# Fitting a nanobody to a tryptophan-bearing surface

Exposed tryptophans invite a hydrophobic partner, but the charged and polar groups around them need compensation for any water they lose. That was the chemical problem at this site on the triple tyrosine motif-containing protein of Clostridium perfringens.

Target sequence, possibly a single domain: STVASLNVSGNKYVGSTLKMEATANPQTDTLYKLWVCDRSTDTWTVLSDWSSKNSIDYVPKKAGRYTFTVHVKHKNSSNVNEDDYKSMDVNVASPKSTVASLNVSGNKYVGSTLKMEATA

Starting nanobody (VHH): QVKLEESGGGSVQTGGSLRLTCAASGRTDSINAVGWFRQAPGKEREFVSGIRWSGRPLGYADSVKGRFTISRDNAKNTVDLQMNSLKPEDTAIYYCAALLGRTFLPDASYFMYWGQGTQVTVSS

All structures and binding outcomes here were computed, and none was checked by experiment. Residues are numbered sequentially along each chain, without an antibody numbering scheme.

The starting nanobody met the target mainly through its third hypervariable loop, CDR3. Each candidate carried substitutions in the working design, the best nanobody so far, and replaced it only by ranking higher.

## 1. M112F

In CDR3, M112 rested against the target's W35, W44 and H71. With phenylalanine there, the candidate ranked lower and was dropped. It could not be placed reliably on the target. A rigid ring may have fitted among those aromatics less readily than flexible methionine.

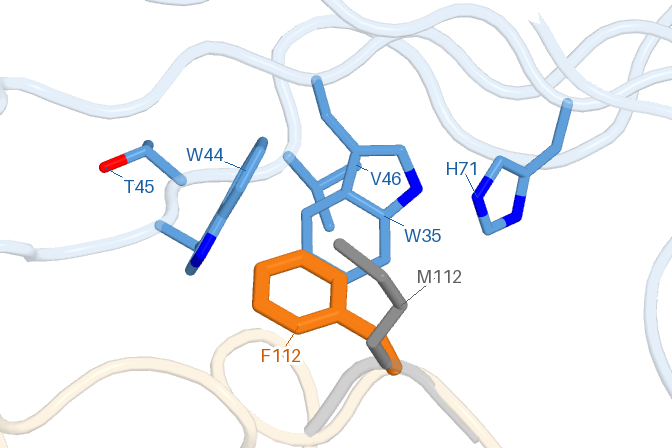
M112F overlaid on the earlier pose near target W35, W44 and H71, with the old side chain gray, the new one orange and target residues blue. Throughout, dashed lines are the polar contacts of just the one model drawn; the discussion ignores those that don't recur across predictions.

## 2. A108S

A108, also in CDR3, had no stable contact with the target. Serine left predicted binding about the same, so alanine stayed. The new hydroxyl found no steady partner, and the binder's Y113 lost its hydrogen bond to target E82 at little apparent cost.

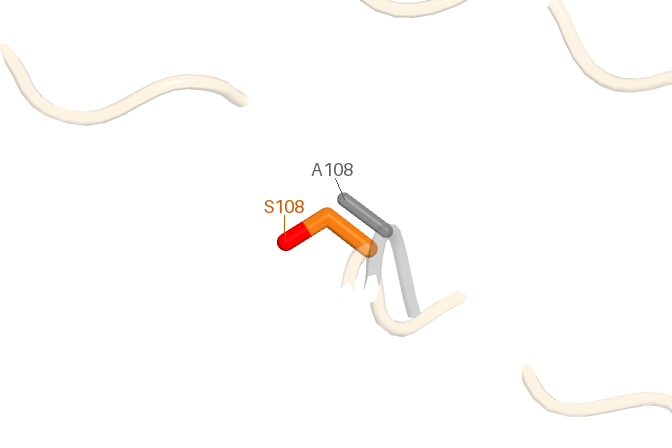
A108S, with no target residue near enough to draw.

## 3. Y110M/Y113K

Of these CDR3 tyrosines, Y110 lay against target T43, while Y113 touched target H71, N81 and E82 and hydrogen-bonded to the last. The pair was predicted to diminish binding and was discarded. No dependable binding geometry emerged, and the loss of either ring could have been responsible.

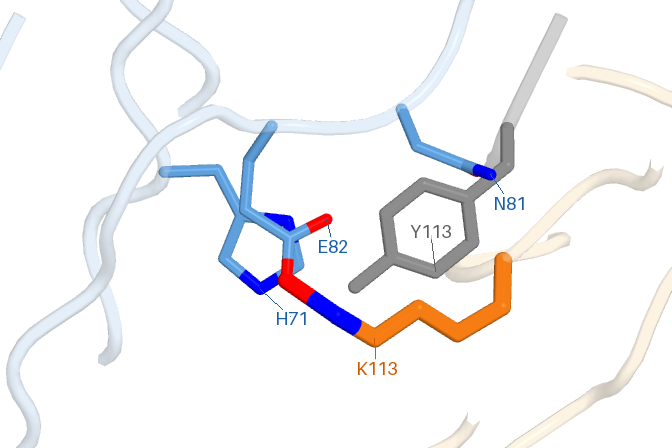
Y113K beside target H71, N81 and E82.

## 4. G101A/S109G

Within CDR3, G101 grazed target D42 and W44, and S109 brushed target W35 and V46. This candidate ranked lower and was set aside. Its placement was uncertain. Removing one glycine and adding another may have changed which shapes the loop favored.

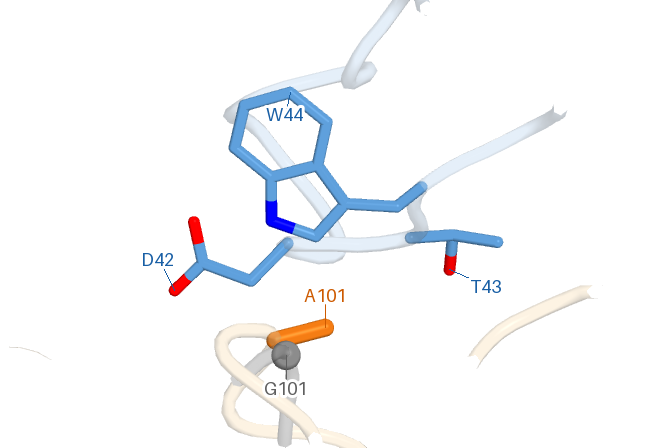
G101A near target D42, T43 and W44.

## 5. F111Y/Y113R

Toward the end of CDR3, F111 made only glancing contact with target W35, while Y113 lay against target H71, N81 and E82. The candidate was predicted to bind more tightly and became the working design.

Y111 still only skimmed W35, whereas R113 leaned on N81 and formed a salt bridge with E82. Elsewhere, the binder's S109 gained a backbone hydrogen bond to target K33, and its Y110 and W114 settled against target V46 and V80, respectively. Binder Q1 and Q116 lost packing with target E82 and V80, and binder T103 lost its hydrogen bond to target T43. Pairing arginine with an acidic loop plausibly helped, but neither substitution was tested alone.

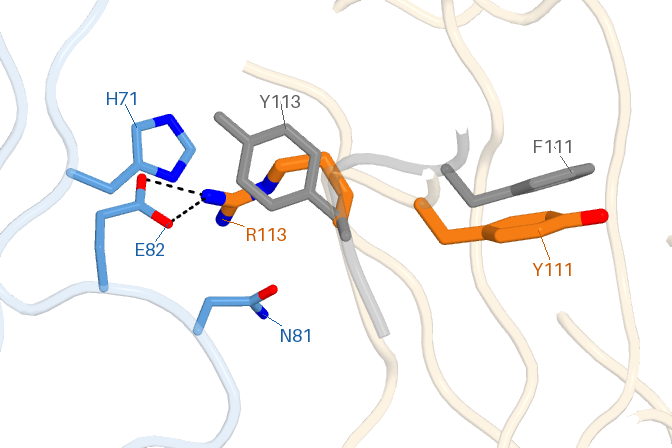
Y113R and F111Y, with target H71, N81 and E82.

## 6. D107P/S109A

D107 in CDR3 had no lasting target contact, while the backbone of S109 bonded to target K33. Together these substitutions were predicted to diminish binding greatly, and neither was kept. The complex could not be modelled with confidence. Proline restricts the backbone and might have distorted the loop, although this pair alone could not assign blame.

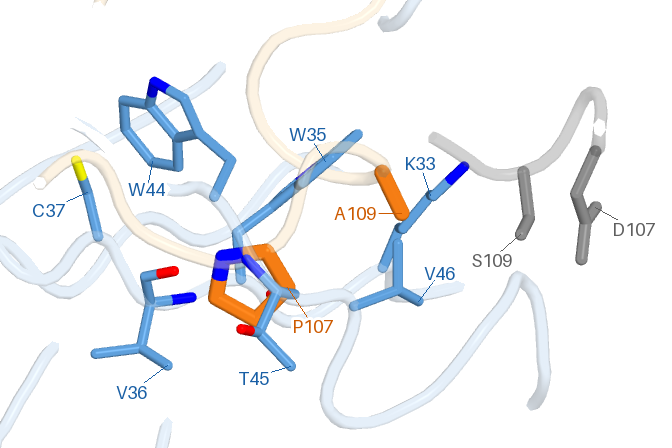
S109A and D107P superimposed on the earlier pose, near target K33, W35, W44 and V46.

## 7. Y110V/R113V

Binder Y110 sat against target V46, and R113 engaged target N81 and E82. The double valine candidate ranked far lower and was abandoned. It had no reliable docking position. Short, branched valine probably lacked the reach of the residues it replaced, and it could not form a salt bridge.

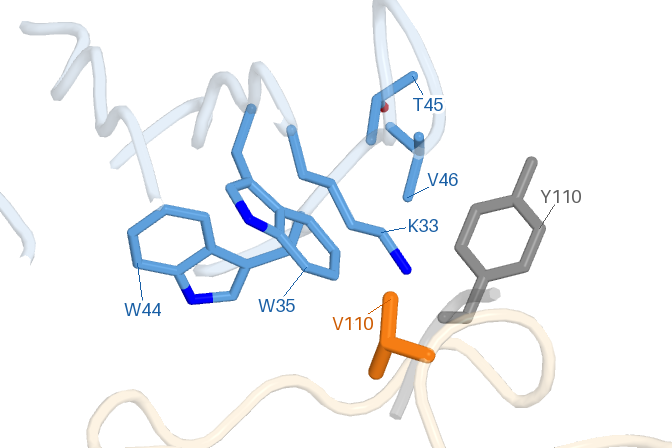
Y110V among target K33, W35, W44, T45 and V46.

## 8. M112S/R113Y

Binder M112 contacted the target's aromatic cluster of W35, W44 and H71, next to the salt bridge made by R113. Predicted to bind much more weakly, this candidate went no further. Its orientation on the target was unresolved. Serine offers little nonpolar surface and tyrosine no positive charge, so both changes may have contributed.

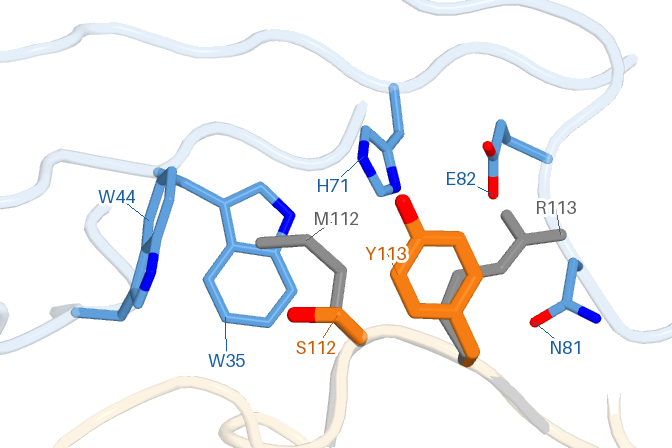
M112S and R113Y mapped onto the earlier pose, with target W35, W44, H71, N81 and E82.

## 9. L58T

L58 lay in the binder's CDR2 without a persistent target contact. The ranking was essentially unchanged, and leucine was retained. Threonine did not engage the target either, suggesting that this position lay outside the interface.

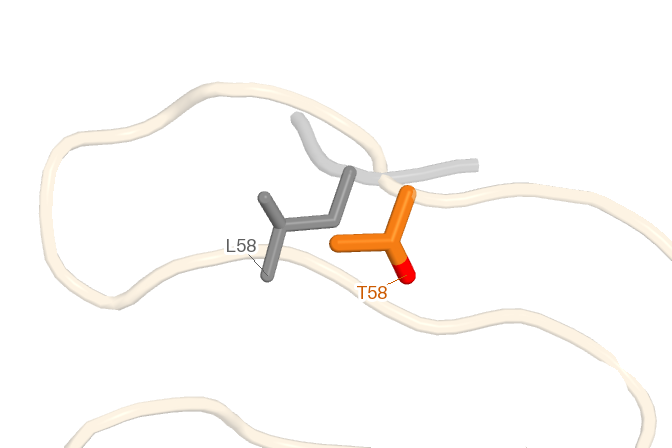
L58T, with no target residue within drawing distance.

## 10. S109A

Binder S109, whose backbone bonded to target K33, was now changed alone. Predicted binding held roughly level, so the working design kept serine. Alanine preserved the bond, as a backbone interaction allows, although binder Q1 lost its packing against target Y85. This tolerance pointed to D107P, alone or in combination, as the likely trouble in candidate 6.

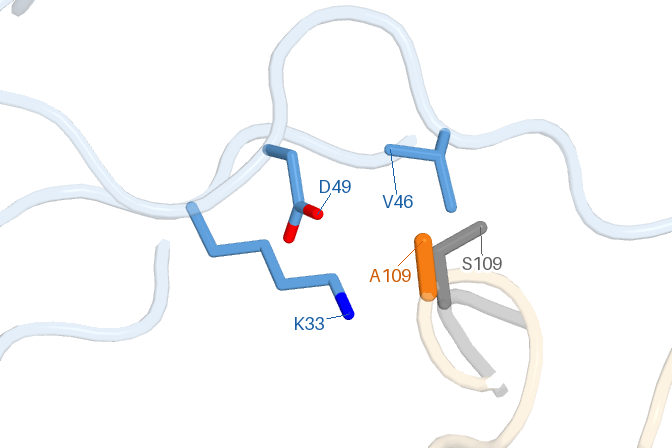
S109A beside target K33, V46 and D49.

## 11. M112N

Binder M112 still nestled against target W35, W44 and H71. Asparagine was predicted to diminish binding sharply and was rejected. No trustworthy arrangement of the complex was found. A short polar amide probably covered the rings poorly. Considered with phenylalanine and serine, it suggested that this position needed both nonpolar character and a pliable shape.

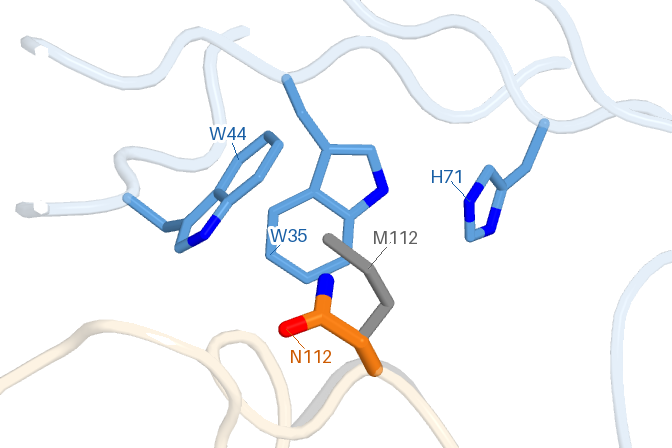
M112N placed on the earlier pose, facing target W35, W44 and H71.

## 12. G101N/Y110F

Binder G101 lightly touched target D42 and W44, and Y110 rested on target V46. The candidate ranked far below the working design, which stood. Without a dependable model of the complex, contacts could not explain the drop. The added side chain at 101, the missing hydroxyl at 110 or their combination could have mattered.

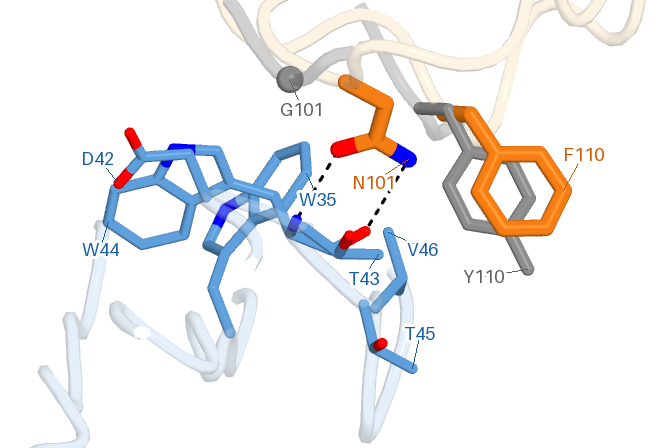
Y110F and G101N near target W35, D42, T43, W44, T45 and V46.

## 13. L100F/P106R

In CDR3, L100 just reached target D42 and W44, while P106 had no regular partner on the target. The pair was predicted to boost binding, and both substitutions were carried forward.

The contacts did not explain the gain: F100 remained at the fringe of the same residues, and R106 made no steady contact. A change in loop shape or a longer-range attraction to the target's acidic groups was possible, but neither substitution could be credited separately.

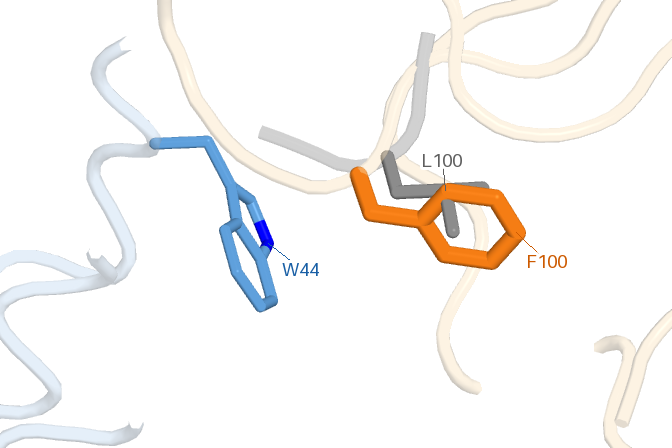
L100F next to target W44.

## 14. G101N

Binder G101, lacking a side chain, had only marginal contact with target D42 and W44. With asparagine, the candidate was predicted to bind much more tightly and became the working design.

N101 fitted against target T43 and W44 and hydrogen-bonded to the W44 backbone. Its amide probably supplied a partner for that strand, which the methyl group of alanine in candidate 4 could not. The same substitution had appeared in candidate 12, so either Y110F was costly there or asparagine depended on the loop containing F100 and R106.

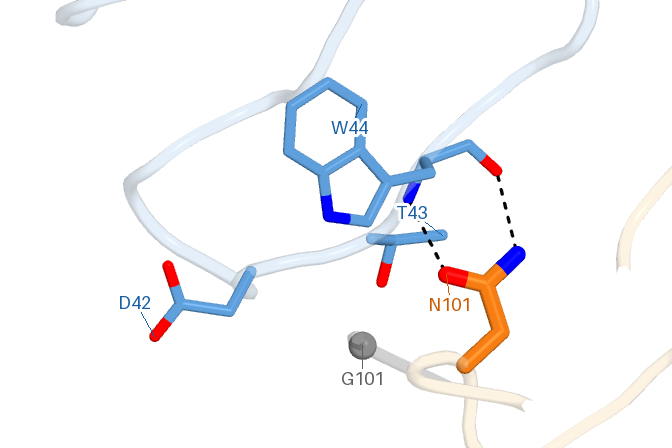
G101N alongside target D42, T43 and W44.

## 15. Y110L/R113A

By now binder Y110 lay across target T45 and V46, while R113 still engaged target N81 and E82. Replacing both gave a far lower ranking, and the working design was kept.

L110 merely brushed target W35, W44 and V46, and A113 scarcely reached N81, with the salt bridge gone. Binder S109 lost a hydrogen bond it had acquired to target D49, and M112 parted from target H71. New packing between framework Y95 and target V80 evidently did not compensate. The smaller side chains seemed to loosen neighboring contacts as well as their own.

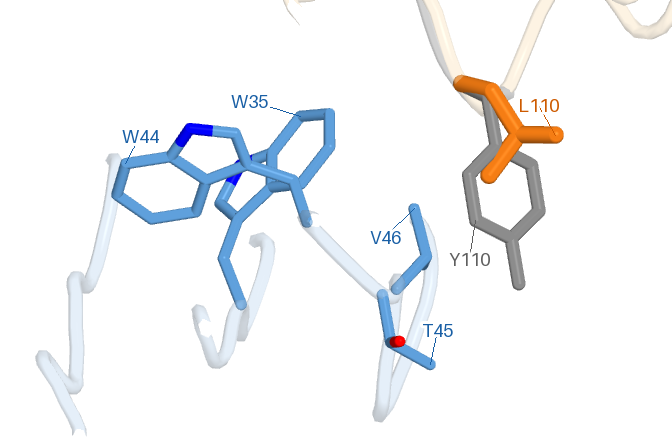
Y110L with target W35, W44, T45 and V46.

## 16. S109D/Y110D

Binder S109 hydrogen-bonded to target K33 and D49, and Y110 covered target T45 and V46. Much weaker binding was predicted for the two aspartates, which were not adopted. D109 kept the backbone bond to K33 but brought a negative charge close to D49, while D110 only grazed target W35 and V46. Repulsion and lost packing were both plausible causes.

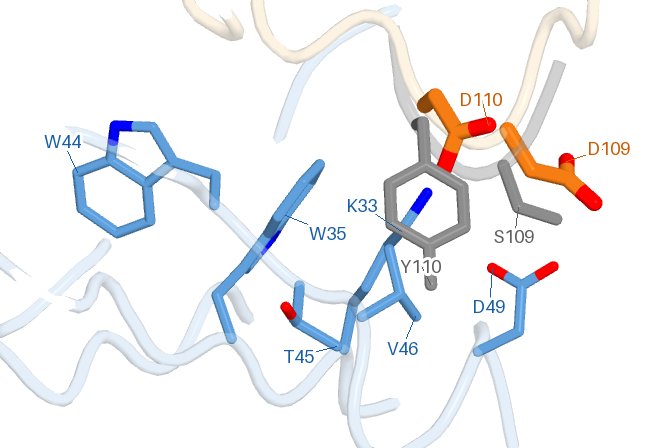
S109D and Y110D near target K33, W35, T45, V46 and D49.

## What this target wants from a binder

The best design was candidate 14, carrying L100F/G101N/P106R/F111Y/Y113R. It ranked far higher than the starting nanobody, and its interface was predicted with confidence.

Final sequence: QVKLEESGGGSVQTGGSLRLTCAASGRTDSINAVGWFRQAPGKEREFVSGIRWSGRPLGYADSVKGRFTISRDNAKNTVDLQMNSLKPEDTAIYYCAALFNRTFLRDASYYMRWGQGTQVTVSS

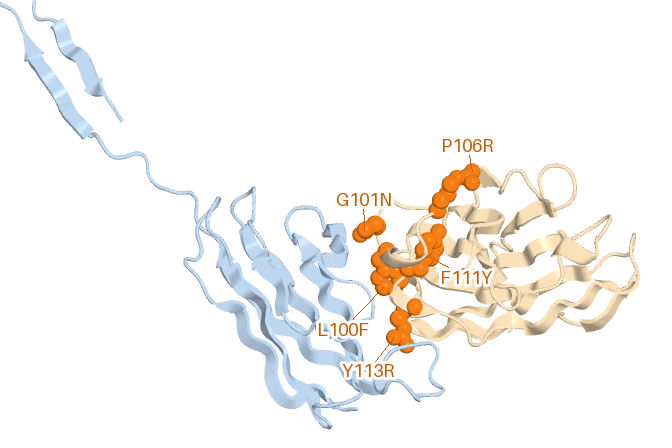
The whole final complex, with the target pale blue, the binder pale orange and side chains that differ from the start as orange spheres.

The predictions favored a CDR3 with a flexible, nonpolar methionine at 112 against target W35, W44 and H71, and a tyrosine at 110 over target T45 and V46. Around these, they favored matched polar groups: asparagine at 101 for the target's W44 backbone, a small neutral residue at 109 near target K33 and D49, and arginine at 113 opposite target E82. Framework W114 and Q116 completed the interface at target V80, with W114 also making a backbone hydrogen bond to target N81. The binder's F100, R106 and Y111 arrived in favorable pairs, but their individual value remained unknown.

The predictions disfavored a rigid ring or a short polar side chain at 112. Paired substitutions also argued, less directly, against replacing Y110, shrinking R113, placing proline at 107 or putting an acid beside target D49.